# Nanobody mutations against a cysteine-rich CPCC domain

A tryptophan on a helix, next to a cysteine-rich loop bearing a glutamate, an isoleucine and a lysine, marked the binding site. The target was the cysteine-rich CPCC domain-containing protein from Tenericutes bacterium ADurb.BinA124, and the binder was a 117-residue nanobody. All structures and outcomes here were computed, and none was measured in a laboratory.

Target sequence: MEEQRIKDGMKECMVCHNFTLPKKSKFEICEICKWQNDEVAHDNPDEPSGGPNEMSLNEARKAWREGRPIK

Starting nanobody: QVQLQESGGGLVEAGGSLRLSCLGSGLVSSLIFRGWFRQAPGKEREFVASIITRNDSTNYADSVKGRFTISRDNAKNTVYLQMSSLKPEDTAVYYCAGHEAFSPNVWGQGTQVTVSS

The predicted pose of the binder on its target:
């Protein structure tokens, strides 16, 4: 599992890698890429978690890189 | 609302440099994200670089790290992409993008960059 980094009191969004989430975020939505933080999805990045995001983490990363909406 | 317009594209030899500009008009101060994407013929659009307006934090695609630099000039409502050590693989239409918190991208019209070998 990749570790979410902390910078200047904010937690890293694992899709866009911007520091947009509260330090104790469990389910907050990244204001930049709109990925909803989800530890299960981060633990299993090629599979949808059954949580708030429809995409897996790696599907969302591909969508972000292509400028497509994340679901 | 916000409109974005690219300029600075053109034909350049491999190893050369270009600077792209993205002029914003309208409520530009509301944007939290400014970035560059590119699309080559027959390929999916791909992220190139971004800058976050609150702290100027930058991110780059692996394929351009060390060669491209994104920056902005708030007085001119302009974001720049300085491209150096250009390769034929960098040939694409370059689009600038921006958005407010939790909002879809606003896109520019694109500017063609062609790198000859």
């Amino acid at each position: 599992m990749e570790e979410q980094r902390i910078k200047d009191g904010m937690k890293e969004c694992m899709v866009c890698h911007n520091f947009t989430l509260p330090k104790k975020s469990k389910f907050e939505i990244c204001e930049i890429c709109k990925w909803q933080n989800d530890e299960v999805a981060h633990d299993n990045p090629d599979e949808p978690s059954g949580g708030p995001n429809e995409m897996s983490l790696n599907e969302a990363r591909k969508a972000w890189r292509e400028g497509r909406p994340i679901k | 609302q916000v409109q974005l317009q690219e300029s600075g594209g053109g034909l350049v030899e491999a190893g050369g440099s270009l600077r792209l500009s993205c002029l914003g008009s309208g409520l530009v101060s509301s944007l939290i994200f400014r970035g560059w994407f590119r699309q080559a013929p027959g390929k999916e659009r791909e992220f190139v670089a971004s800058i976050i307006t609150r702290n100027d934090s930058t991110n780059y695609a692996d394929s351009v790290k060390g060669r491209f630099t994104i920056s902005r000039d708030n007085a001119k409502n302009t974001v720049y992409l300085q491209m150096s050590s250009l390769k034929p693989e960098d040939t694409a239409v370059y689009y600038c993008a921006g958005h407010e918190a939790f909002s879809p991208n606003v896109w520019g019209q694109g500017t063609q960059v062609t790198v000859s070998s």

Numbering ran sequentially along each chain rather than by an antibody scheme. Both chains had an isoleucine at position 32; below, target residues are marked as such, and all mutations belong to the binder.

In the starting model, binder I32 and F33 in CDR1, I52 in CDR2 and H99 in CDR3 surrounded target I32, while binder R54 and F102 engaged target E31. Framework residues F37, E44, R45, F47 and W107 lay along the target's R65 to G67 stretch. This design was the first running best, and each mutant was built from the running best of the moment.

1. F33E+A101L gave a large predicted loss against the start. F33 had rested against target I32 and W64, while A101 in CDR3 only grazed target E31. The mutant could not be placed reliably on the target. Burying a carboxylate against hydrophobic side chains was a likely cost, although the leucine may also have contributed.

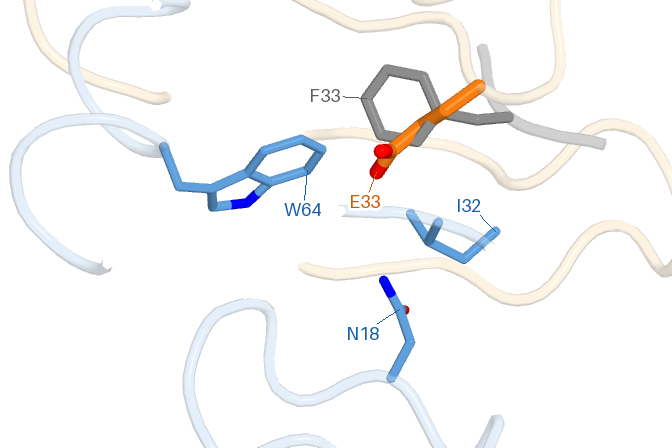
F33E beside target N18, I32 and W64, with the old side chain in gray, the new one in orange and target residues in blue. The close-ups each come from a single predicted structure, whose polar contacts are dashed; some don't hold up in repeat predictions, and the text doesn't count them.

2. I32V+F102T brought a predicted loss. Valine kept the contact with target I32 but no longer reached target E31. F102 had lain against target I29 and E31, with a backbone hydrogen bond to the latter, whereas threonine merely brushed target K34. New contacts elsewhere, including a salt bridge from binder E44 to target K62, apparently did not make up for the smaller side chains.

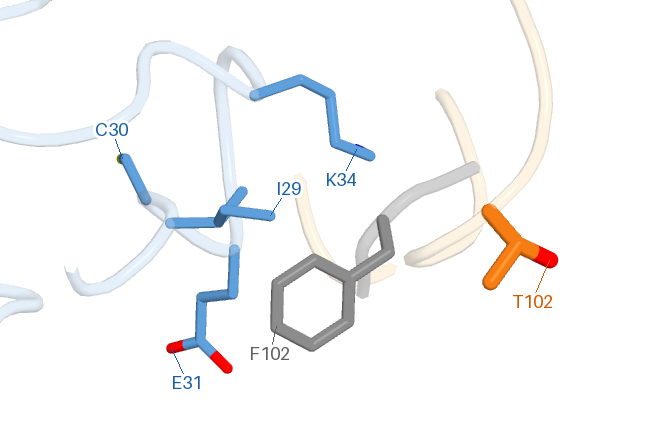
F102T with target I29, C30, E31 and K34.

3. S57N+P104D produced a predicted gain and became the running best. Neither original residue had made a lasting contact. D104 in CDR3 now formed a salt bridge with target K34, and N57 in CDR2 came just within reach of target K7. The new charge pair seemed the likelier source of the gain, though neither mutation was tested alone.

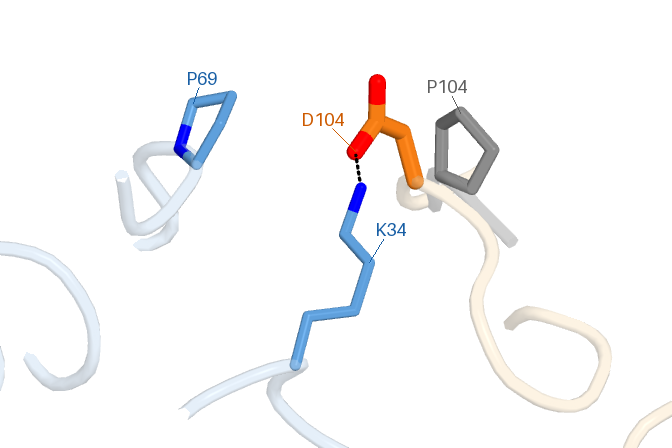
P104D with target K34 and P69.

4. With I32L+I52N+R54D, the predicted loss was large. Binder I32 had touched target E31 and I32, binder I52 had leaned on target N18 and I32, and R54 had paired with target E31. No dependable complex emerged. The CDR2 changes plausibly removed hydrophobic cover and set an acid facing an acid, but their shares could not be separated.

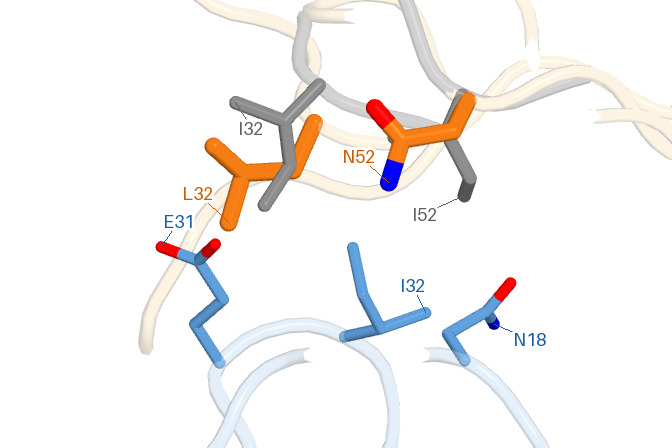
I52N and I32L laid onto the earlier design's pose, with target N18, E31 and I32.

5. F33Y+D104I led to a large predicted loss. The mutant's position on the target was uncertain, so only the old contacts offered clues. Isoleucine could not replace the salt bridge from D104 to target K34, and tyrosine would have brought a hydroxyl toward target I32 and W64, where it may have lacked a partner.

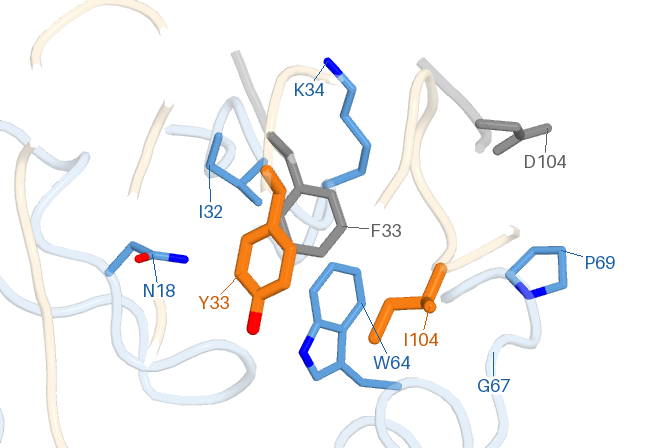
F33Y and D104I among target N18, I32, K34, W64, G67 and P69.

6. I32R+S103R+D104N also came out as a large predicted loss, with no trustworthy binding geometry. Although target E31 lay nearby, arginine at position 32 would have put a charge beside hydrophobic target I32. In CDR3, S103 had only skimmed target K34; adding a positive charge there while neutralizing D104 may have turned attraction to that lysine into repulsion.

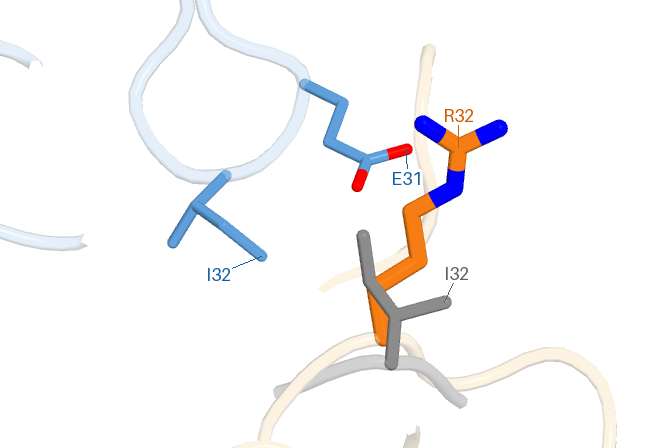
I32R overlaid on the earlier design's pose, next to target E31 and I32.

7. For F33I+H99F, the result was a large predicted loss. Both original rings had pressed against target I32 and W64, and H99 had also hydrogen-bonded to the backbone of target I32. The replacements were hydrophobic, yet the mutant found no convincing fit, which suggested that shape mattered here as well as nonpolar character.

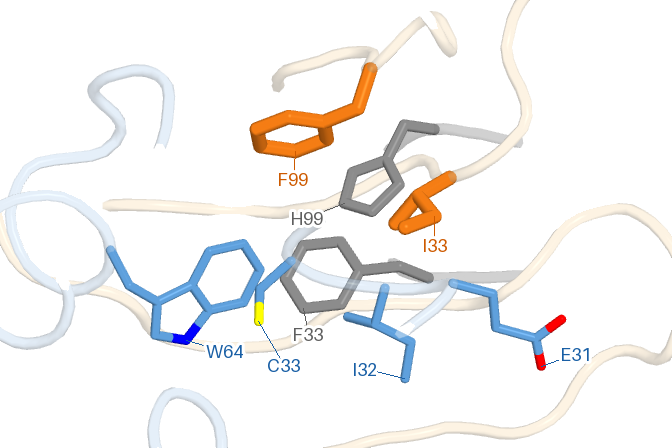
H99F and F33I with target E31, I32, C33 and W64.

8. F33L+R54Y suffered a large predicted loss, and its placement was unreliable. Leucine removed the aromatic face that had met target I32 and W64, while tyrosine removed the charge that had paired with target E31. Either change could have weakened the modelled interface.

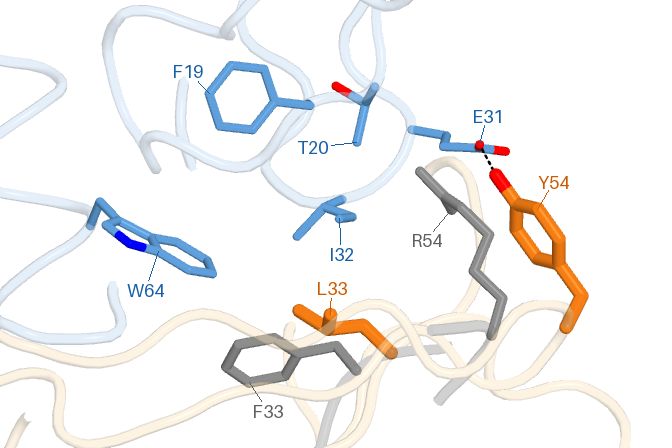
R54Y and F33L with target F19, T20, E31, I32 and W64.

9. I32L+H99A registered a large predicted loss. L32 still met target E31 and I32, but A99 made no stable contact, giving up the histidine's backbone hydrogen bond and its packing against target I32 and W64. Binder F102 also lost touch with target C30. A gap left by the small alanine was the simplest explanation, although a subtler cost from the leucine remained possible.

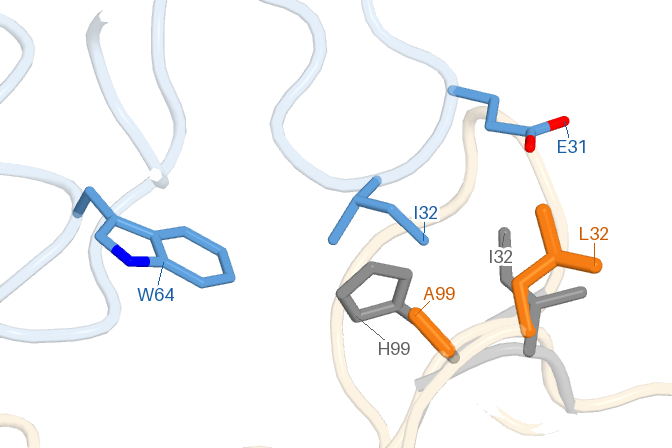
I32L and H99A beside target E31, I32 and W64.

10. F33D+R54D+N57P ended in a large predicted loss, without a credible bound arrangement. One aspartate replaced the ring against target I32 and W64, and the other replaced the positive partner of target E31, both probably poor settings for an acid. N57 had scarcely met target K7, but proline could have altered the CDR2 backbone.

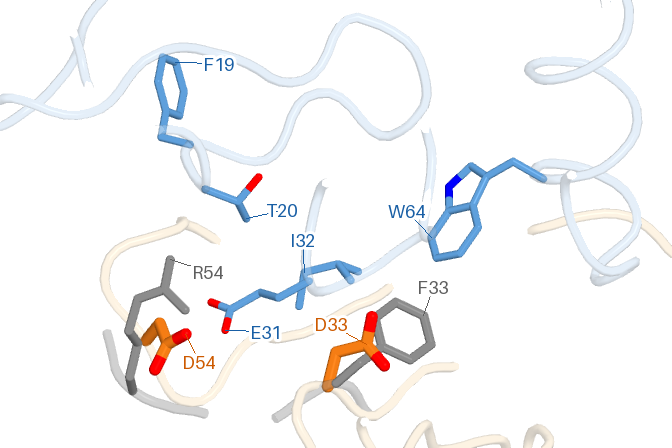
F33D and R54D set onto the earlier design's pose, with target F19, T20, E31, I32 and W64.

11. I32Y+F102L incurred a large predicted loss. F102 had spread across target I29, C30 and E31 while hydrogen-bonding backbone to backbone with that glutamate. The mutant's contacts could not be read with confidence. Leucine may have covered this stretch less well, and tyrosine may have crowded the space beside target E31 and I32.

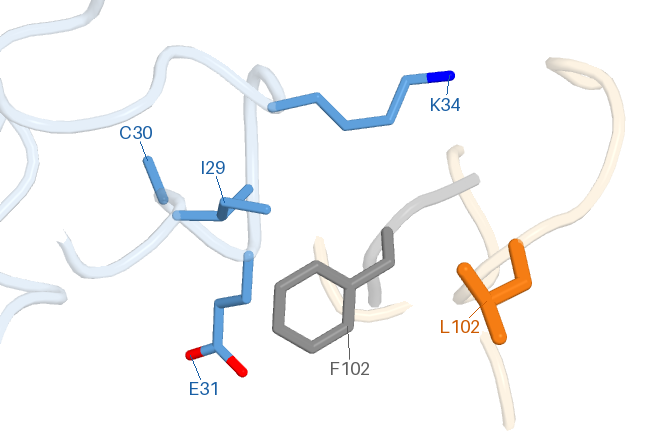
F102L on the earlier design's pose, with target I29, C30, E31 and K34.

12. From F33L+I52F+D104R came a large predicted loss and no well-defined complex. Binder F33 and I52 had both bordered target I32, so shrinking one and enlarging the other probably disturbed the fit around it. Arginine at position 104 also reversed the charge that had complemented target K34.

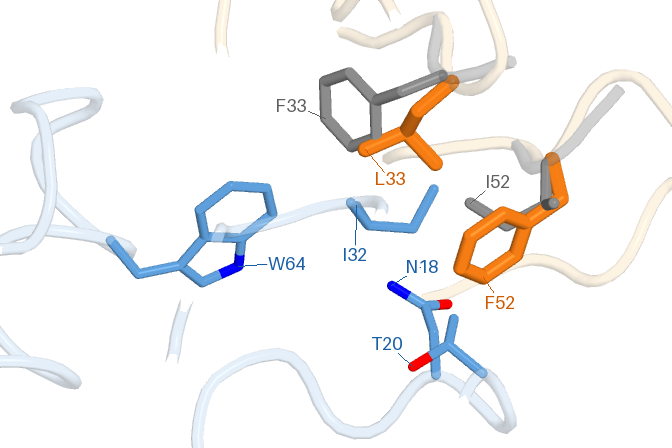
I52F and F33L superimposed on the earlier design's pose, with target N18, T20, I32 and W64.

13. H99W+S103Y showed a large predicted loss. H99 had fitted against target I32 and W64, whereas S103 had made only glancing contact with target K34. With bulky rings at both CDR3 positions, the nanobody had no reliable orientation on the target. Crowding at position 99 was a reasonable guess, consistent with the mutant that carried phenylalanine there.

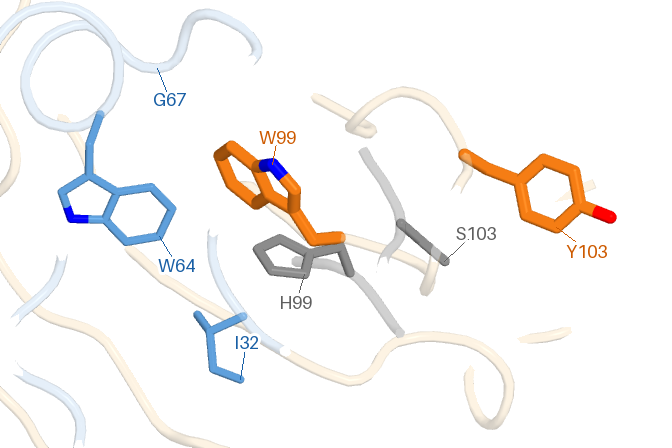
H99W and S103Y with target I32, W64 and G67.

14. N59I+A101R+N105K yielded a predicted gain and was carried forward along with S57N+P104D. In CDR2, I59 traded a hydrogen bond to target N18 for packing against target H17 and N18. In CDR3, R101 lay along target E31 and formed a salt bridge where alanine had hardly reached. K105 rested on target W64, whereas asparagine had only grazed target G67; a lysine's long chain and positive charge can both suit an aromatic ring. Any of these changes could have helped.

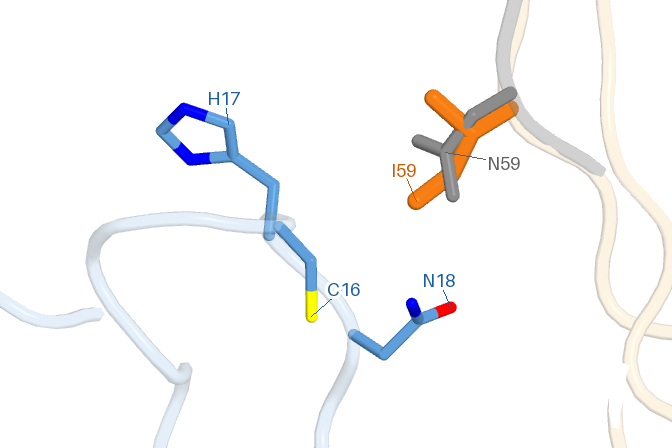
N59I with target C16, H17 and N18.

15. R54Y+E100K returned a predicted loss against the new running best. Y54 still touched target E31 and hydrogen-bonded to it, but the arginine's salt bridge was gone. Position 100 in CDR3 stayed at the fringe of that same glutamate with either charge. The contacts pointed toward position 54, although an effect of K100 on its own loop could not be excluded.

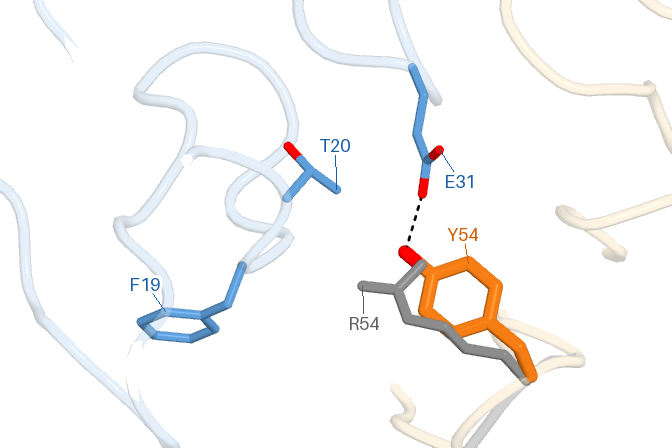
R54Y with target F19, T20 and E31.

16. F33I+F102W+S103D resulted in a large predicted loss, with the binding geometry unresolved. It changed both the ring against target I32 and W64 and the ring lying over target I29, C30 and E31. An aspartate near target K34 looked chemically reasonable, but any benefit was presumably outweighed by poorer packing.

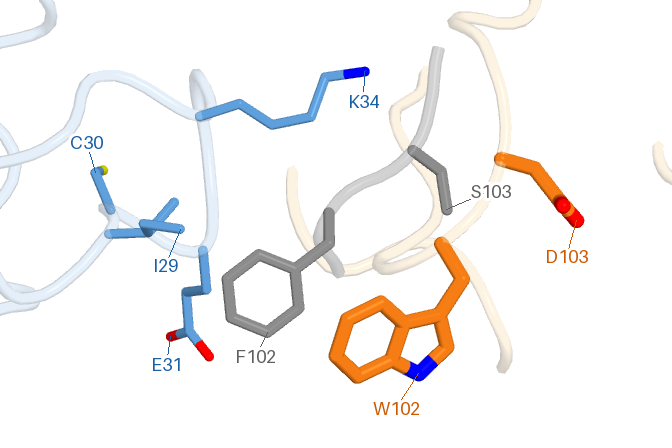
F102W and S103D placed on the earlier design's pose, with target I29, C30, E31 and K34.

17. For I32F+F102T+D104G, the predicted loss was again large, and no fit could be trusted. The mutant enlarged the residue beside target E31 and I32, removed the ring covering target I29 to E31, and gave up the acid paired with target K34. It echoed the second mutant, which also carried F102T, though neither isolated that mutation.

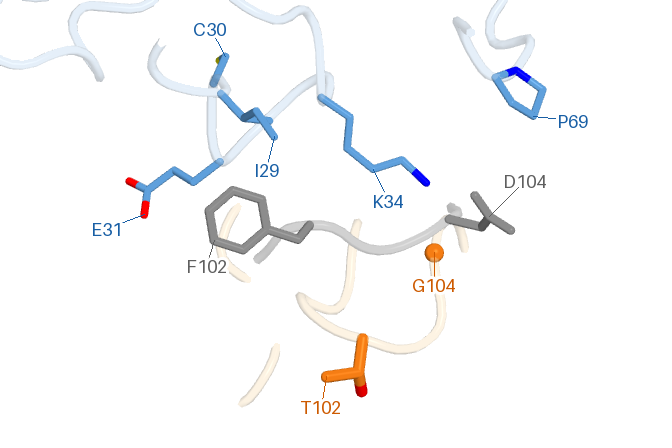
F102T and D104G laid over the earlier design's pose, with target I29, C30, E31, K34 and P69.

18. F33W+H99V delivered a predicted gain and became the running best. W33 kept the contacts with target I32 and W64, and V99 still pressed on target I32 without the histidine's hydrogen bond. Elsewhere, binder I52 lost contact with target I32, R54 lost its salt bridge to target E31, and N57 lost a hydrogen bond to target K7. The contacts alone therefore did not explain the gain. A larger ring and a compact hydrophobic neighbour may together have filled the space better.

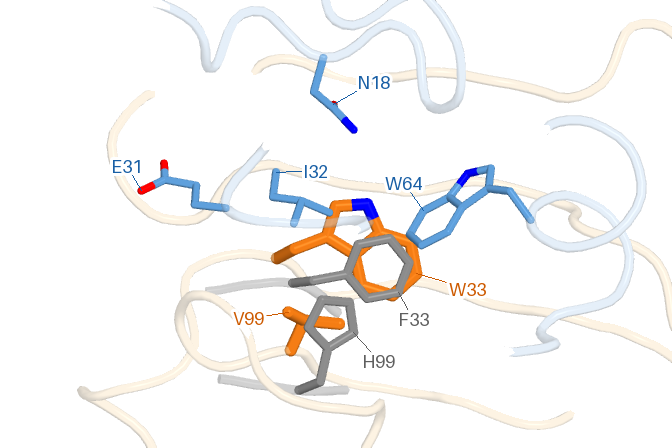
F33W and H99V with target N18, E31, I32 and W64.

The best design overall was this last mutant, which carried F33W+S57N+N59I+H99V+A101R+P104D+N105K. It showed a large predicted gain over the start, and its interface was modelled with confidence.

Final sequence: QVQLQESGGGLVEAGGSLRLSCLGSGLVSSLIWRGWFRQAPGKEREFVASIITRNDNTIYADSVKGRFTISRDNAKNTVYLQMSSLKPEDTAVYYCAGVERFSDKVWGQGTQVTVSS

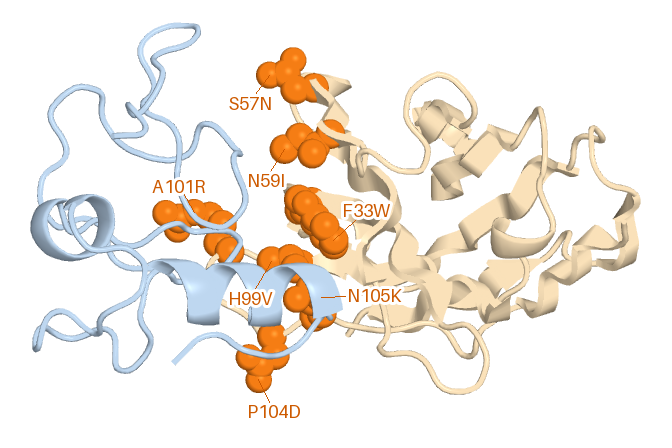
The whole final complex, with the target in pale blue, the binder in pale orange and side chains that differ from the start as orange spheres.

## What the target wanted from a binder

The predictions favored close hydrophobic packing around target I32 and W64. The best combination placed tryptophan at binder position 33 and valine at 99, with isoleucine kept at 32. Binder F102 covered target I29 to E31 and supplied a backbone hydrogen bond. Every mutant that replaced binder I32 or F102 fared worse, although each carried other changes too.

Around this core, the favored designs matched the target's charges, with binder D104 facing target K34 and binder R101 facing target E31. They also laid I52 against target N18, I59 against target H17 and N18, and K105 against target W64. The framework contacts along target R65 to G67 persisted, but those binder positions were never mutated.

The predictions argued against acids or non-aromatic side chains at position 33, alanine or larger rings at 99, an acid at 54, and removal of the acid at 104. Since mutations always came in groups, these preferences applied most securely to the combinations tested, and W33 and V99 in particular were favored only as a pair.